Our target is a DUF968 domain-containing protein from Sphingomonadaceae: MRVDTRPRIRNAGRPAEKSAPAFLQWVRSRRCILEKTGACSGKVRACHVDYAGDKGMGTKVSDRHSFPACDGHHDEQHRIGWRTFEAKYRIICLDLAAQFWRAWPGRLAWERKHD

We start from this 67-residue minibinder: MSAALIERVRREPERFSYDELEAIAERLGADDEAYVSDELYDFFVFVLEVLAEYERGGSPYARRRLQ

Backbone model:
């Protein structure tokens, strides 16, 4: 029997590279994280978690901070803002995006290329 | 992915280690047939949410997000 004693932080070294177009393509091929609501519309896109950027306006957020959402929910997030959106759906988008990144089958190849 | 495994993880996610849940998430992320199944995709998102909770709380036994 294994006792799970790992620290909660599993972390990757931090590559400086912010671009991961293959991840965005994979994310767009998934389904909206809010599909259970039944209110989805349009296409699934890769939605960047804008508050993950820590510098002033215009700072690019790494592609790894992205999650799949349909056009309808993407537009809603921009209309009502992150705090209201996350409270409404009871999700933490930054944390969920990190888990999509870890589940992406291309991640290890990307990390080898961008070390 | 068996229906029995899915039911066990949904019912008692705290009985699975981080490594076991991560392996399930990686398997589902790599499986395009899981993407077309409503049940499997909903389960995939559920497992991702449990893993995210582990990262926030540091405990595999945190169950605040169970249905």
């Amino acid at each position: 029997m294994r006792v799970d004693t790992r620290p909660r932080i599993r972390n990757a070294g931090r590559p400086a590279e912010k671009s991961a177009p293959a991840f965005l393509q994979w994310v767009r091929s998934r389904r909206c994280i809010l599909e259970k609501t039944g209110a989805c519309s349009g296409k699934v896109r890769a939605c960047h978690v804008d508050y993950a950027g820590d510098k002033g306006m215009g700072t690019k957020v790494s592609d790894r901070h992205s999650f799949p959402a349909c056009d309808g929910h993407h537009d809603e997030q921009h209309r009502i803002g992150w705090r209201t959106f996350e409270a409404k759906y009871r999700i933490i988008c930054l944390d969920l995006a990190a888990q999509f990144w870890r589940a992406w089958p291309g991640r290890l190849a990307w990390e080898r290329k961008h070390d | 992915m068996s229906a029995a495994l899915i039911e066990r993880v949904r019912r008692e996610p705290e009985r699975f280690s981080y490594d076991e849940l991560e392996a399930i998430a990686e398997r589902l992320g790599a499986d395009d047939e899981a993407y077309v199944s409503d049940e499997l995709y909903d389960f995939f998102v559920f497992v991702l949410e449990v893993l995210a909770e582990y990262e926030r709380g540091g405990s595999p036994y945190a169950r605040r997000r169970l249905q």

The site is mostly helical. On one side, the target offers a basic patch of R30, R31 and K36. On the other, it presents D95, Q99, F100, R102 and A103 along a helix. The binder meets these with its second helix, its third helix and the loop between them.

All structures and outcomes here are computed, not measured. Each trial mutates the best design so far, which we'll call the parent.

## Trial 1: G29A/L48M/P60A

With G29A/L48M/P60A, the binder is predicted to hold the target far more loosely. In the parent, G29 makes a backbone hydrogen bond to target W26, L48 rests on target Q99 and F100, and P60 makes no lasting contact. The variant can't be placed reliably. Crowding at 29 or a poorer fit at 48 could be responsible.

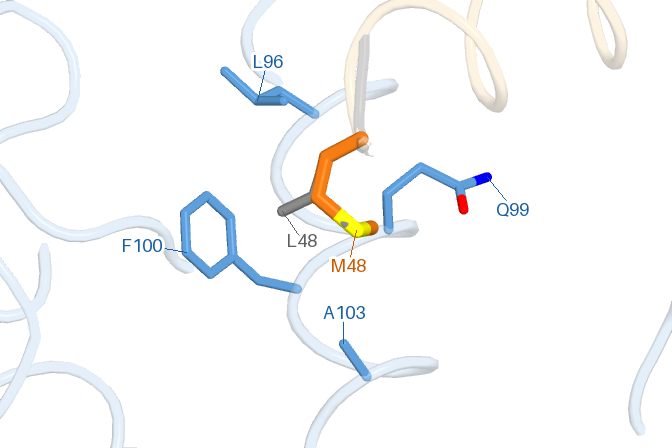
L48M overlaid on the parent's pose, with the old side chain gray, the new one orange and target L96, Q99, F100 and A103 blue. Each close-up shows one of several predicted models, with close polar atoms joined by dashes; the text follows the consensus of the predictions, so the two can differ.

## Trial 2: Y41D

Once Y41D is made, the modeled interaction is severely undermined. The parent's Y41, in helix 3, lies against target R30 and R31 and hydrogen-bonds to the R31 backbone. Aspartate leaves no convincing binding arrangement. An acid might seem a natural partner for arginines, but this spot apparently needs a broad ring.

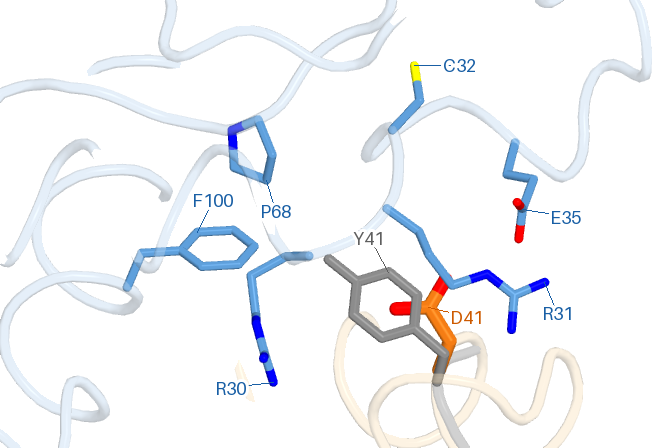
Y41D overlaid on the parent's pose, near target R30, R31, P68 and F100.

## Trial 3: E22D

E22D gives a better predicted binder. The glutamate in helix 2 forms a salt bridge with target R10, whereas aspartate, one methylene shorter, pairs with target R102. The charge is the same, so reach probably matters: the shorter acid ties helix 2 to a target helix the binder already leans on. We carry E22D forward.

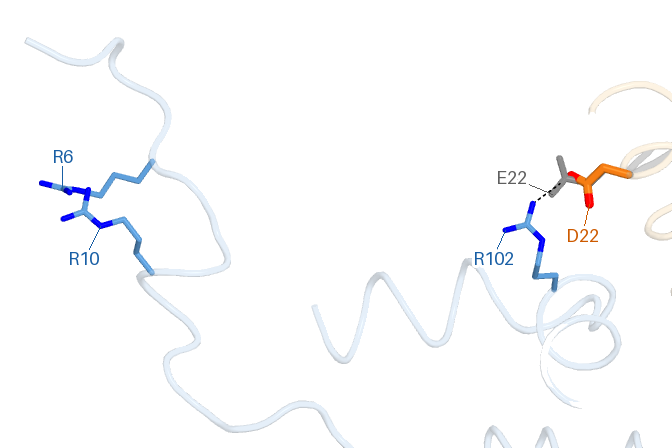
E22D with target R6, R10 and R102.

## Trial 4: D38N/F44Y/L48A

When D38N/F44Y/L48A is modeled, the complex is greatly destabilized, with no dependable pose. Binder position 38 loses the charge that pairs with target R31. F44, which sits on target F100 and A103, gains a hydroxyl, and L48 loses most of its hydrophobic bulk. Any of these helix 3 mutations could hurt.

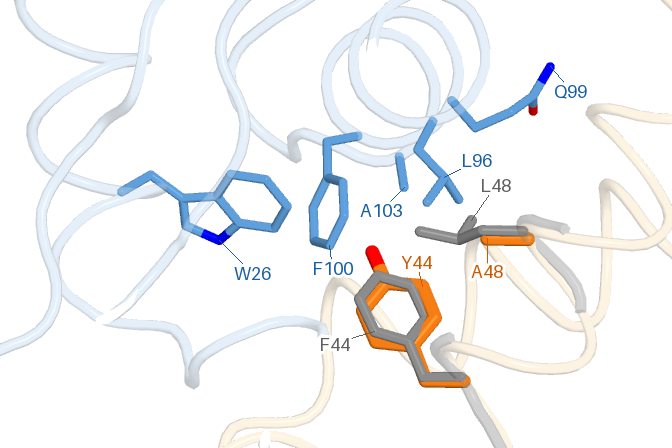
F44Y/L48A overlaid on the parent's pose, near target Q99, F100 and A103.

## Trial 5: Y18F/E49D

The Y18F/E49D variant is predicted to be a worse binder than the parent. Before, Y18 in helix 2 hydrogen-bonds to target R102, and E49 in helix 3 grazes target I91 and L96. Afterward, the binder sits differently and neither position keeps a steady contact. We can't tell which mutation moves it.

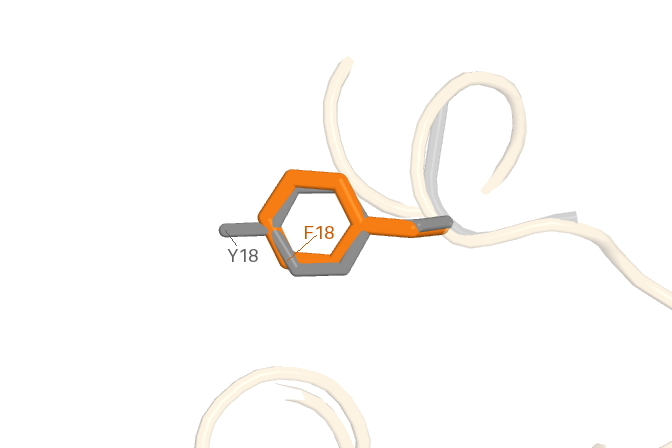
Y18F, with the parent overlaid on the new pose and no target residue close enough to draw.

## Trial 6: Y18F/Y35R

With Y18F/Y35R, the binder is expected to hold the target far more tightly. F18 now lies against target R102 instead of hydrogen-bonding to it. In the binder's loop, R35 keeps tyrosine's packing on target S29 and R30 and its backbone bond to target R31, though it brings a positive charge near R30. Binder E55 also gains a hydrogen bond to target Q99.

A ring against arginine is a plausible benefit, but Y18F appeared in the previous trial too, so we can't credit it alone. Both mutations go forward.

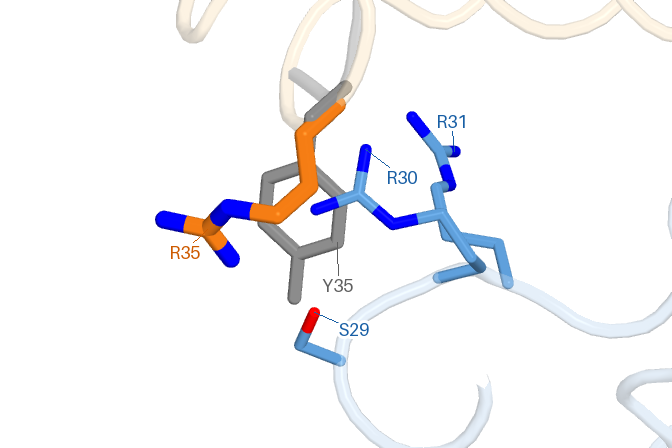
Y35R with target S29, R30 and R31.

## Trial 7: E26K/R35Y/Y41W

Once E26K/R35Y/Y41W is made, the predicted interaction is strengthened. W41 still covers target R30 and R31, but its larger ring also reaches P68 and F100, and its hydrogen bond goes to the target's C32 backbone. Restoring Y35 removes a positive charge beside target R30.

Those gains may outweigh two apparent costs: K26 in helix 2 sits near the like charges of target R102 and R107, and binder G29 loses its bond to target W26. The triple mutant becomes the parent.

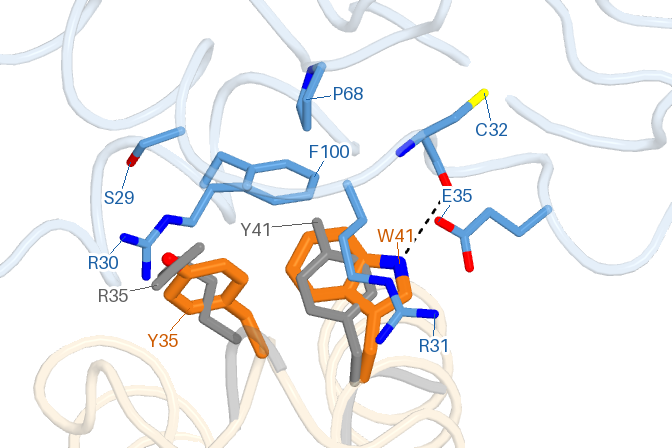
R35Y/Y41W with target R30, R31, C32, P68 and F100.

## Trial 8: G29K

G29K gives a far worse predicted binder. The glycine in helix 2 lies just within reach of target W26, R30, A103 and P105. With lysine, no trustworthy pose emerges. There is probably little room for a side chain here, and a positive charge near R30 may add to the trouble.

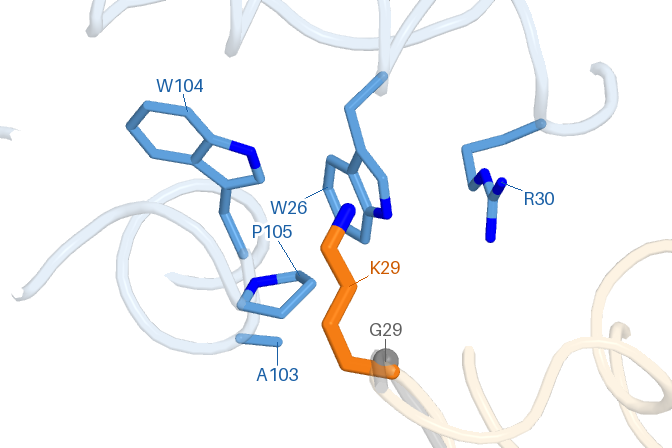
G29K overlaid on the parent's pose, among target W26, R30, A103 and P105.

## Trial 9: K26Y/F44I

When K26Y/F44I is modeled, the complex is strongly destabilized, and the binder's placement becomes uncertain. Removing K26 should ease repulsion from target R102 and R107. However, tyrosine adds bulk, and branched isoleucine may fail to cover target F100 and A103 as F44's flat ring does. The two effects aren't separated here.

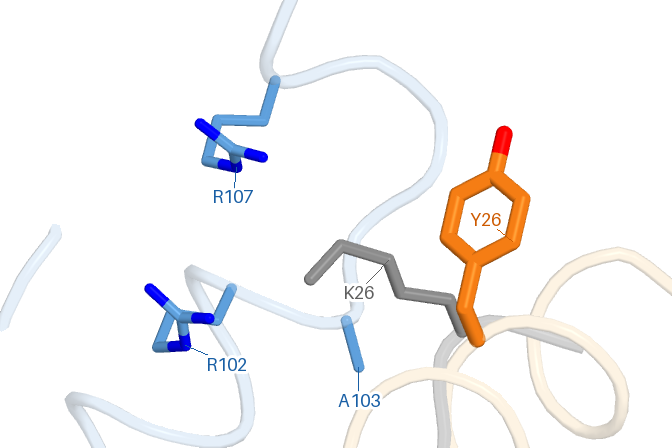
K26Y overlaid on the parent's pose, near target R102, A103 and R107.

## Trial 10: Y54P

The Y54P variant is computed to be a worse binder than the parent. Y54 has no steady target contact, and proline only brushes target I92. But proline lacks the backbone NH that a helix needs, so it may distort helix 3. Consistent with that, binder E55 loses its bond to target Q99 and binder R56 its packing on I92, although binder Y61 picks up target L94.

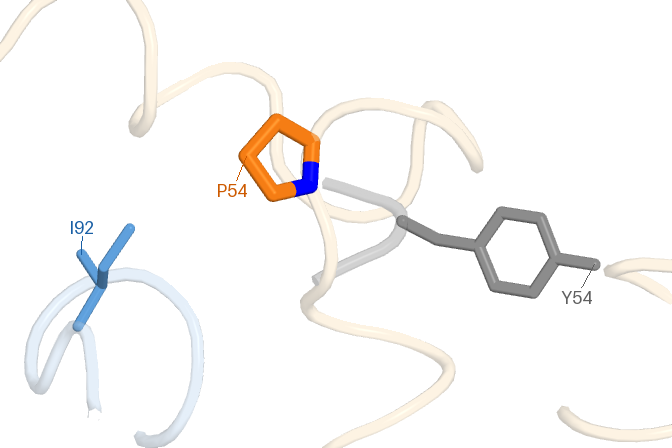
Y54P near target I92, with the parent overlaid on the new pose.

## Trial 11: D22E/D38R/R56V

With D22E/D38R/R56V, predicted binding is far looser, and no clear pose remains. All three parent residues form salt bridges, to target R102, R31 and D95 respectively. The mutations undo the earlier shortening at 22, reverse the charge at 38 and remove it at 56, so several losses may add up.

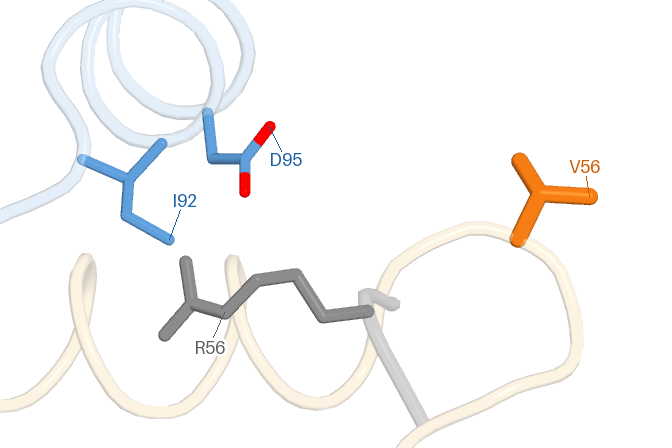
R56V overlaid on the parent's pose, beside target I92 and D95.

## Trial 12: G29R/Y35E

Once G29R/Y35E is made, the computed interaction is badly undermined. The binder shifts, and its position 35 leaves target R30 and R31 for a salt bridge with R102. Binder W41 and D42 lose their packing on target P68 and K36, respectively. As with lysine, a long side chain at 29 may not fit, though losing the tyrosine could also matter.

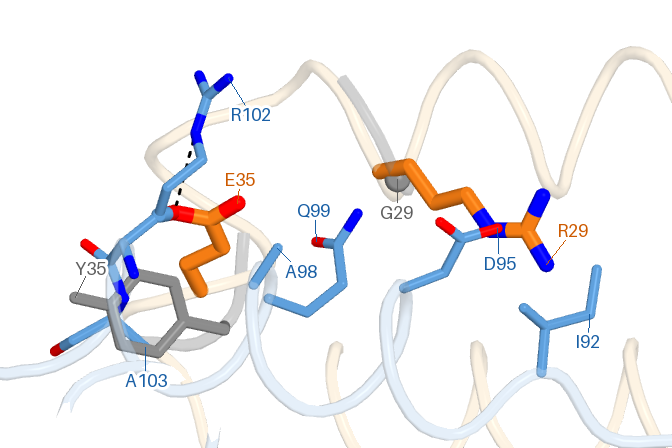
G29R/Y35E near target D95, Q99 and R102, with the parent overlaid on the new pose.

## Trial 13: Y35Q/E55H

Y35Q/E55H gives a much worse predicted binder. Q35 loses tyrosine's hold on target R30 and R31, while H55 gives up the bond to target Q99 and merely skims K36. In the shifted pose, binder W41 also loses target C32 and P68. Disturbing both sides of the site together may be too much.

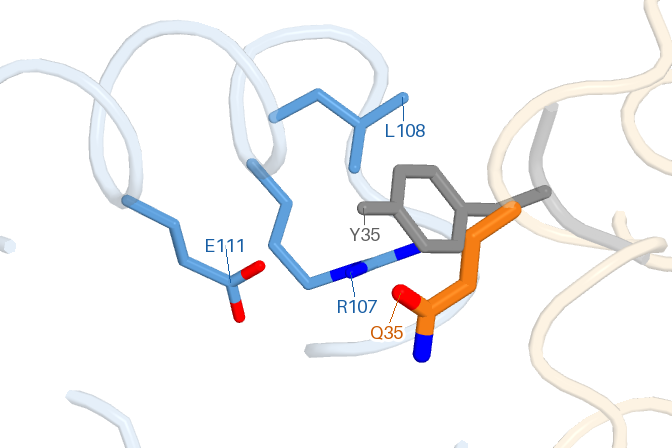
Y35Q near target R107, L108 and E111, with the parent overlaid on the new pose.

## Trial 14: L48Q

When L48Q is modeled, the complex is sharply destabilized. Leucine nestles against target Q99 and F100, while glutamine instead hydrogen-bonds to the backbone of target Y89. The side chains are similar in size, which suggests that nonpolar packing here is worth more than a new polar contact.

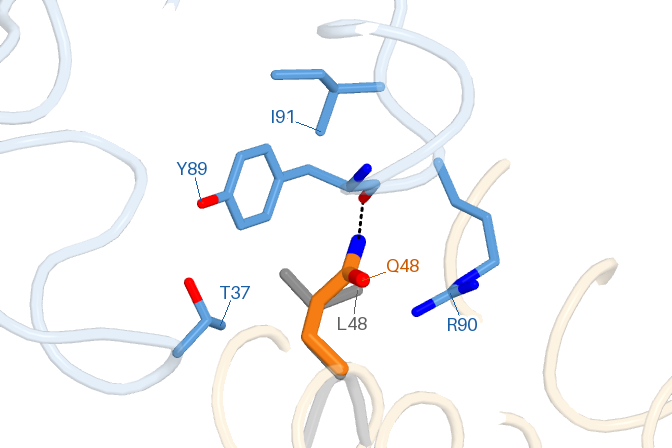
L48Q near target Y89, R90 and I91, with the parent overlaid on the new pose.

## Trial 15: S37Q

The S37Q variant is predicted to bind about as well as the parent. Either residue at this loop position only grazes target R31, so the extra length seems to add nothing. We keep serine.

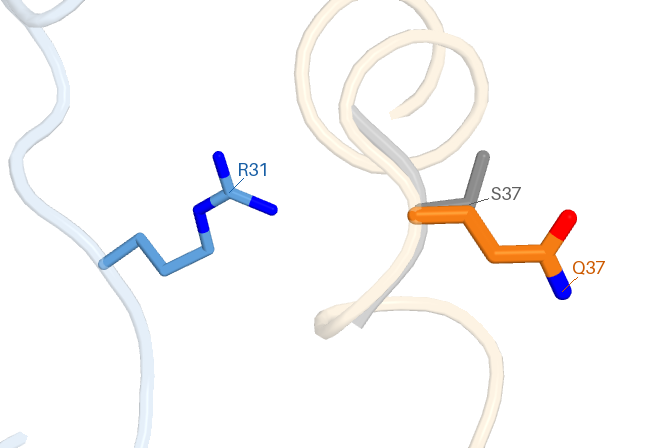
S37Q beside target R31.

## Trial 16: G29P/Y35F/A52D

With G29P/Y35F/A52D, the binder is expected to hold far more loosely, and it finds no reliable pose. Proline may strain helix 2, position 35 loses its hydroxyl, and aspartate puts an acid where A52 touches target D95. Backbone strain and charge repulsion are reasonable suspects, but neither is isolated.

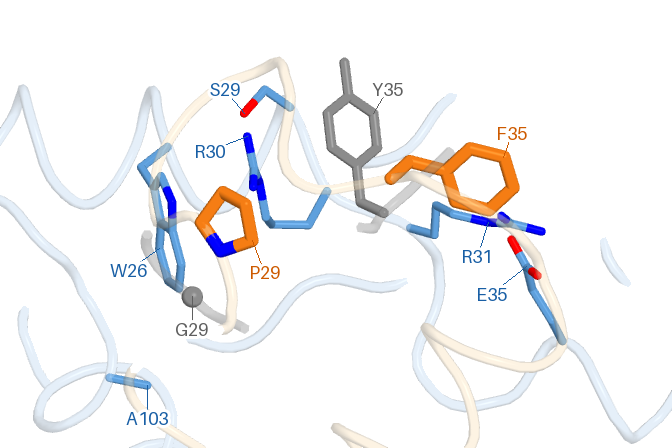
G29P/Y35F overlaid on the parent's pose, near target W26, R30 and R31.

## Trial 17: D32E

Once D32E is made, the predicted interaction is essentially preserved. Both acids form a salt bridge with target R30, perhaps because the binder's loop can absorb the added length. The parent keeps D32.

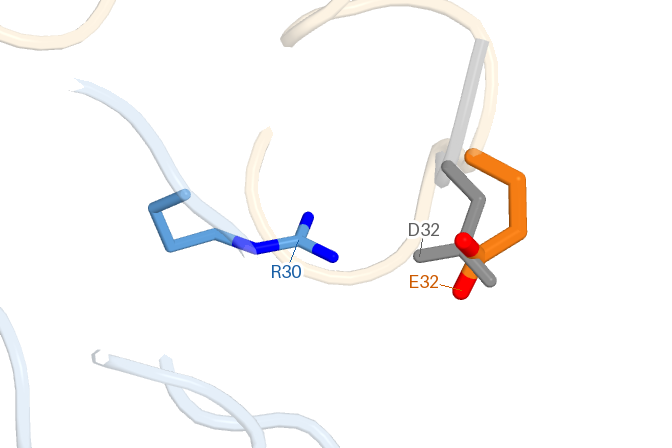
D32E beside target R30.

## Trial 18: F18M/A25Q

F18M/A25Q gives a far worse predicted binder. Methionine loses the ring's contact with target R102, and Q25 presses on target A103, which alanine hardly reaches. The pose shifts, costing binder Y35 its packing on target R31 and binder W41 its packing on target P68. Either the lost ring or the added bulk could displace helix 2.

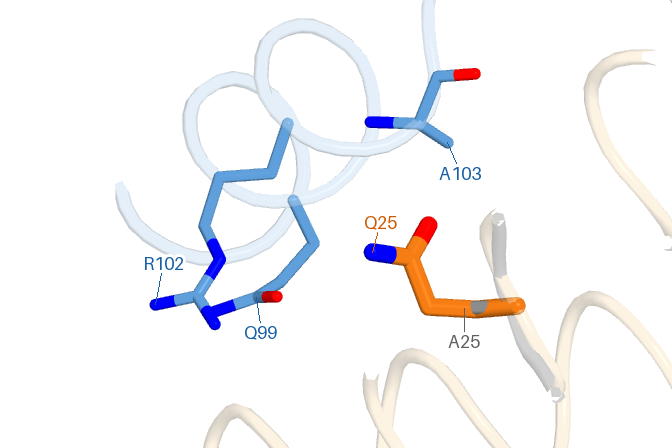
A25Q with target Q99, R102 and A103.

## What the target wants

The best design comes from trial 7, carries Y18F/E22D/E26K/Y41W, and is predicted to bind far better than our starting point: MSAALIERVRREPERFSFDELDAIAKRLGADDEAYVSDELWDFFVFVLEVLAEYERGGSPYARRRLQ

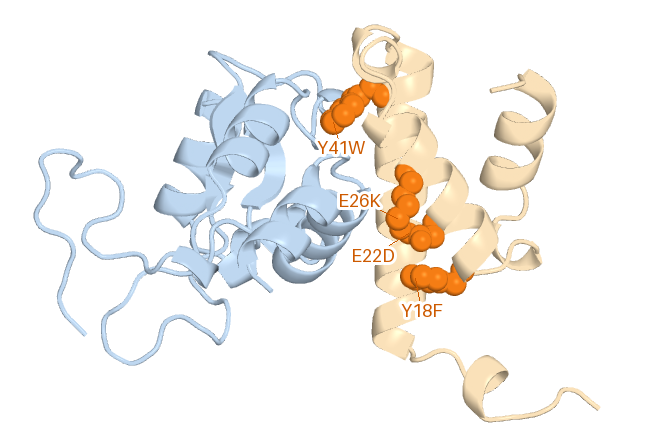
The final complex, with the target pale blue, the binder pale orange and the side chains that differ from the start as orange spheres.

The predictions favor a hydrophobic center on binder helix 3. That means a large aromatic at 41, with tryptophan reaching from target R30 and R31 to P68 and F100, and binder F44 and L48 also covering F100. The clearest evidence is at 41 and 48, where a single charged or polar replacement is very costly.

Around that center, they favor matching charges. Binder D32, D38 and D42 pair with target R30, R31 and K36, and binder R56 with target D95. Either acid serves at binder position 32, but 22 prefers aspartate, which joins binder F18 at target R102. Binder Y35 lies along the basic patch, and E55 bonds to target Q99, though neither is tested alone. Binder K26 arrives with other mutations, so it isn't evidence that the target wants a positive charge there.

Finally, the predictions favor keeping glycine at binder position 29, since every variant that replaces it fares far worse. They argue against proline within helix 3, even at a position with no steady contact, and against trading the central aromatic and nonpolar side chains for polar ones.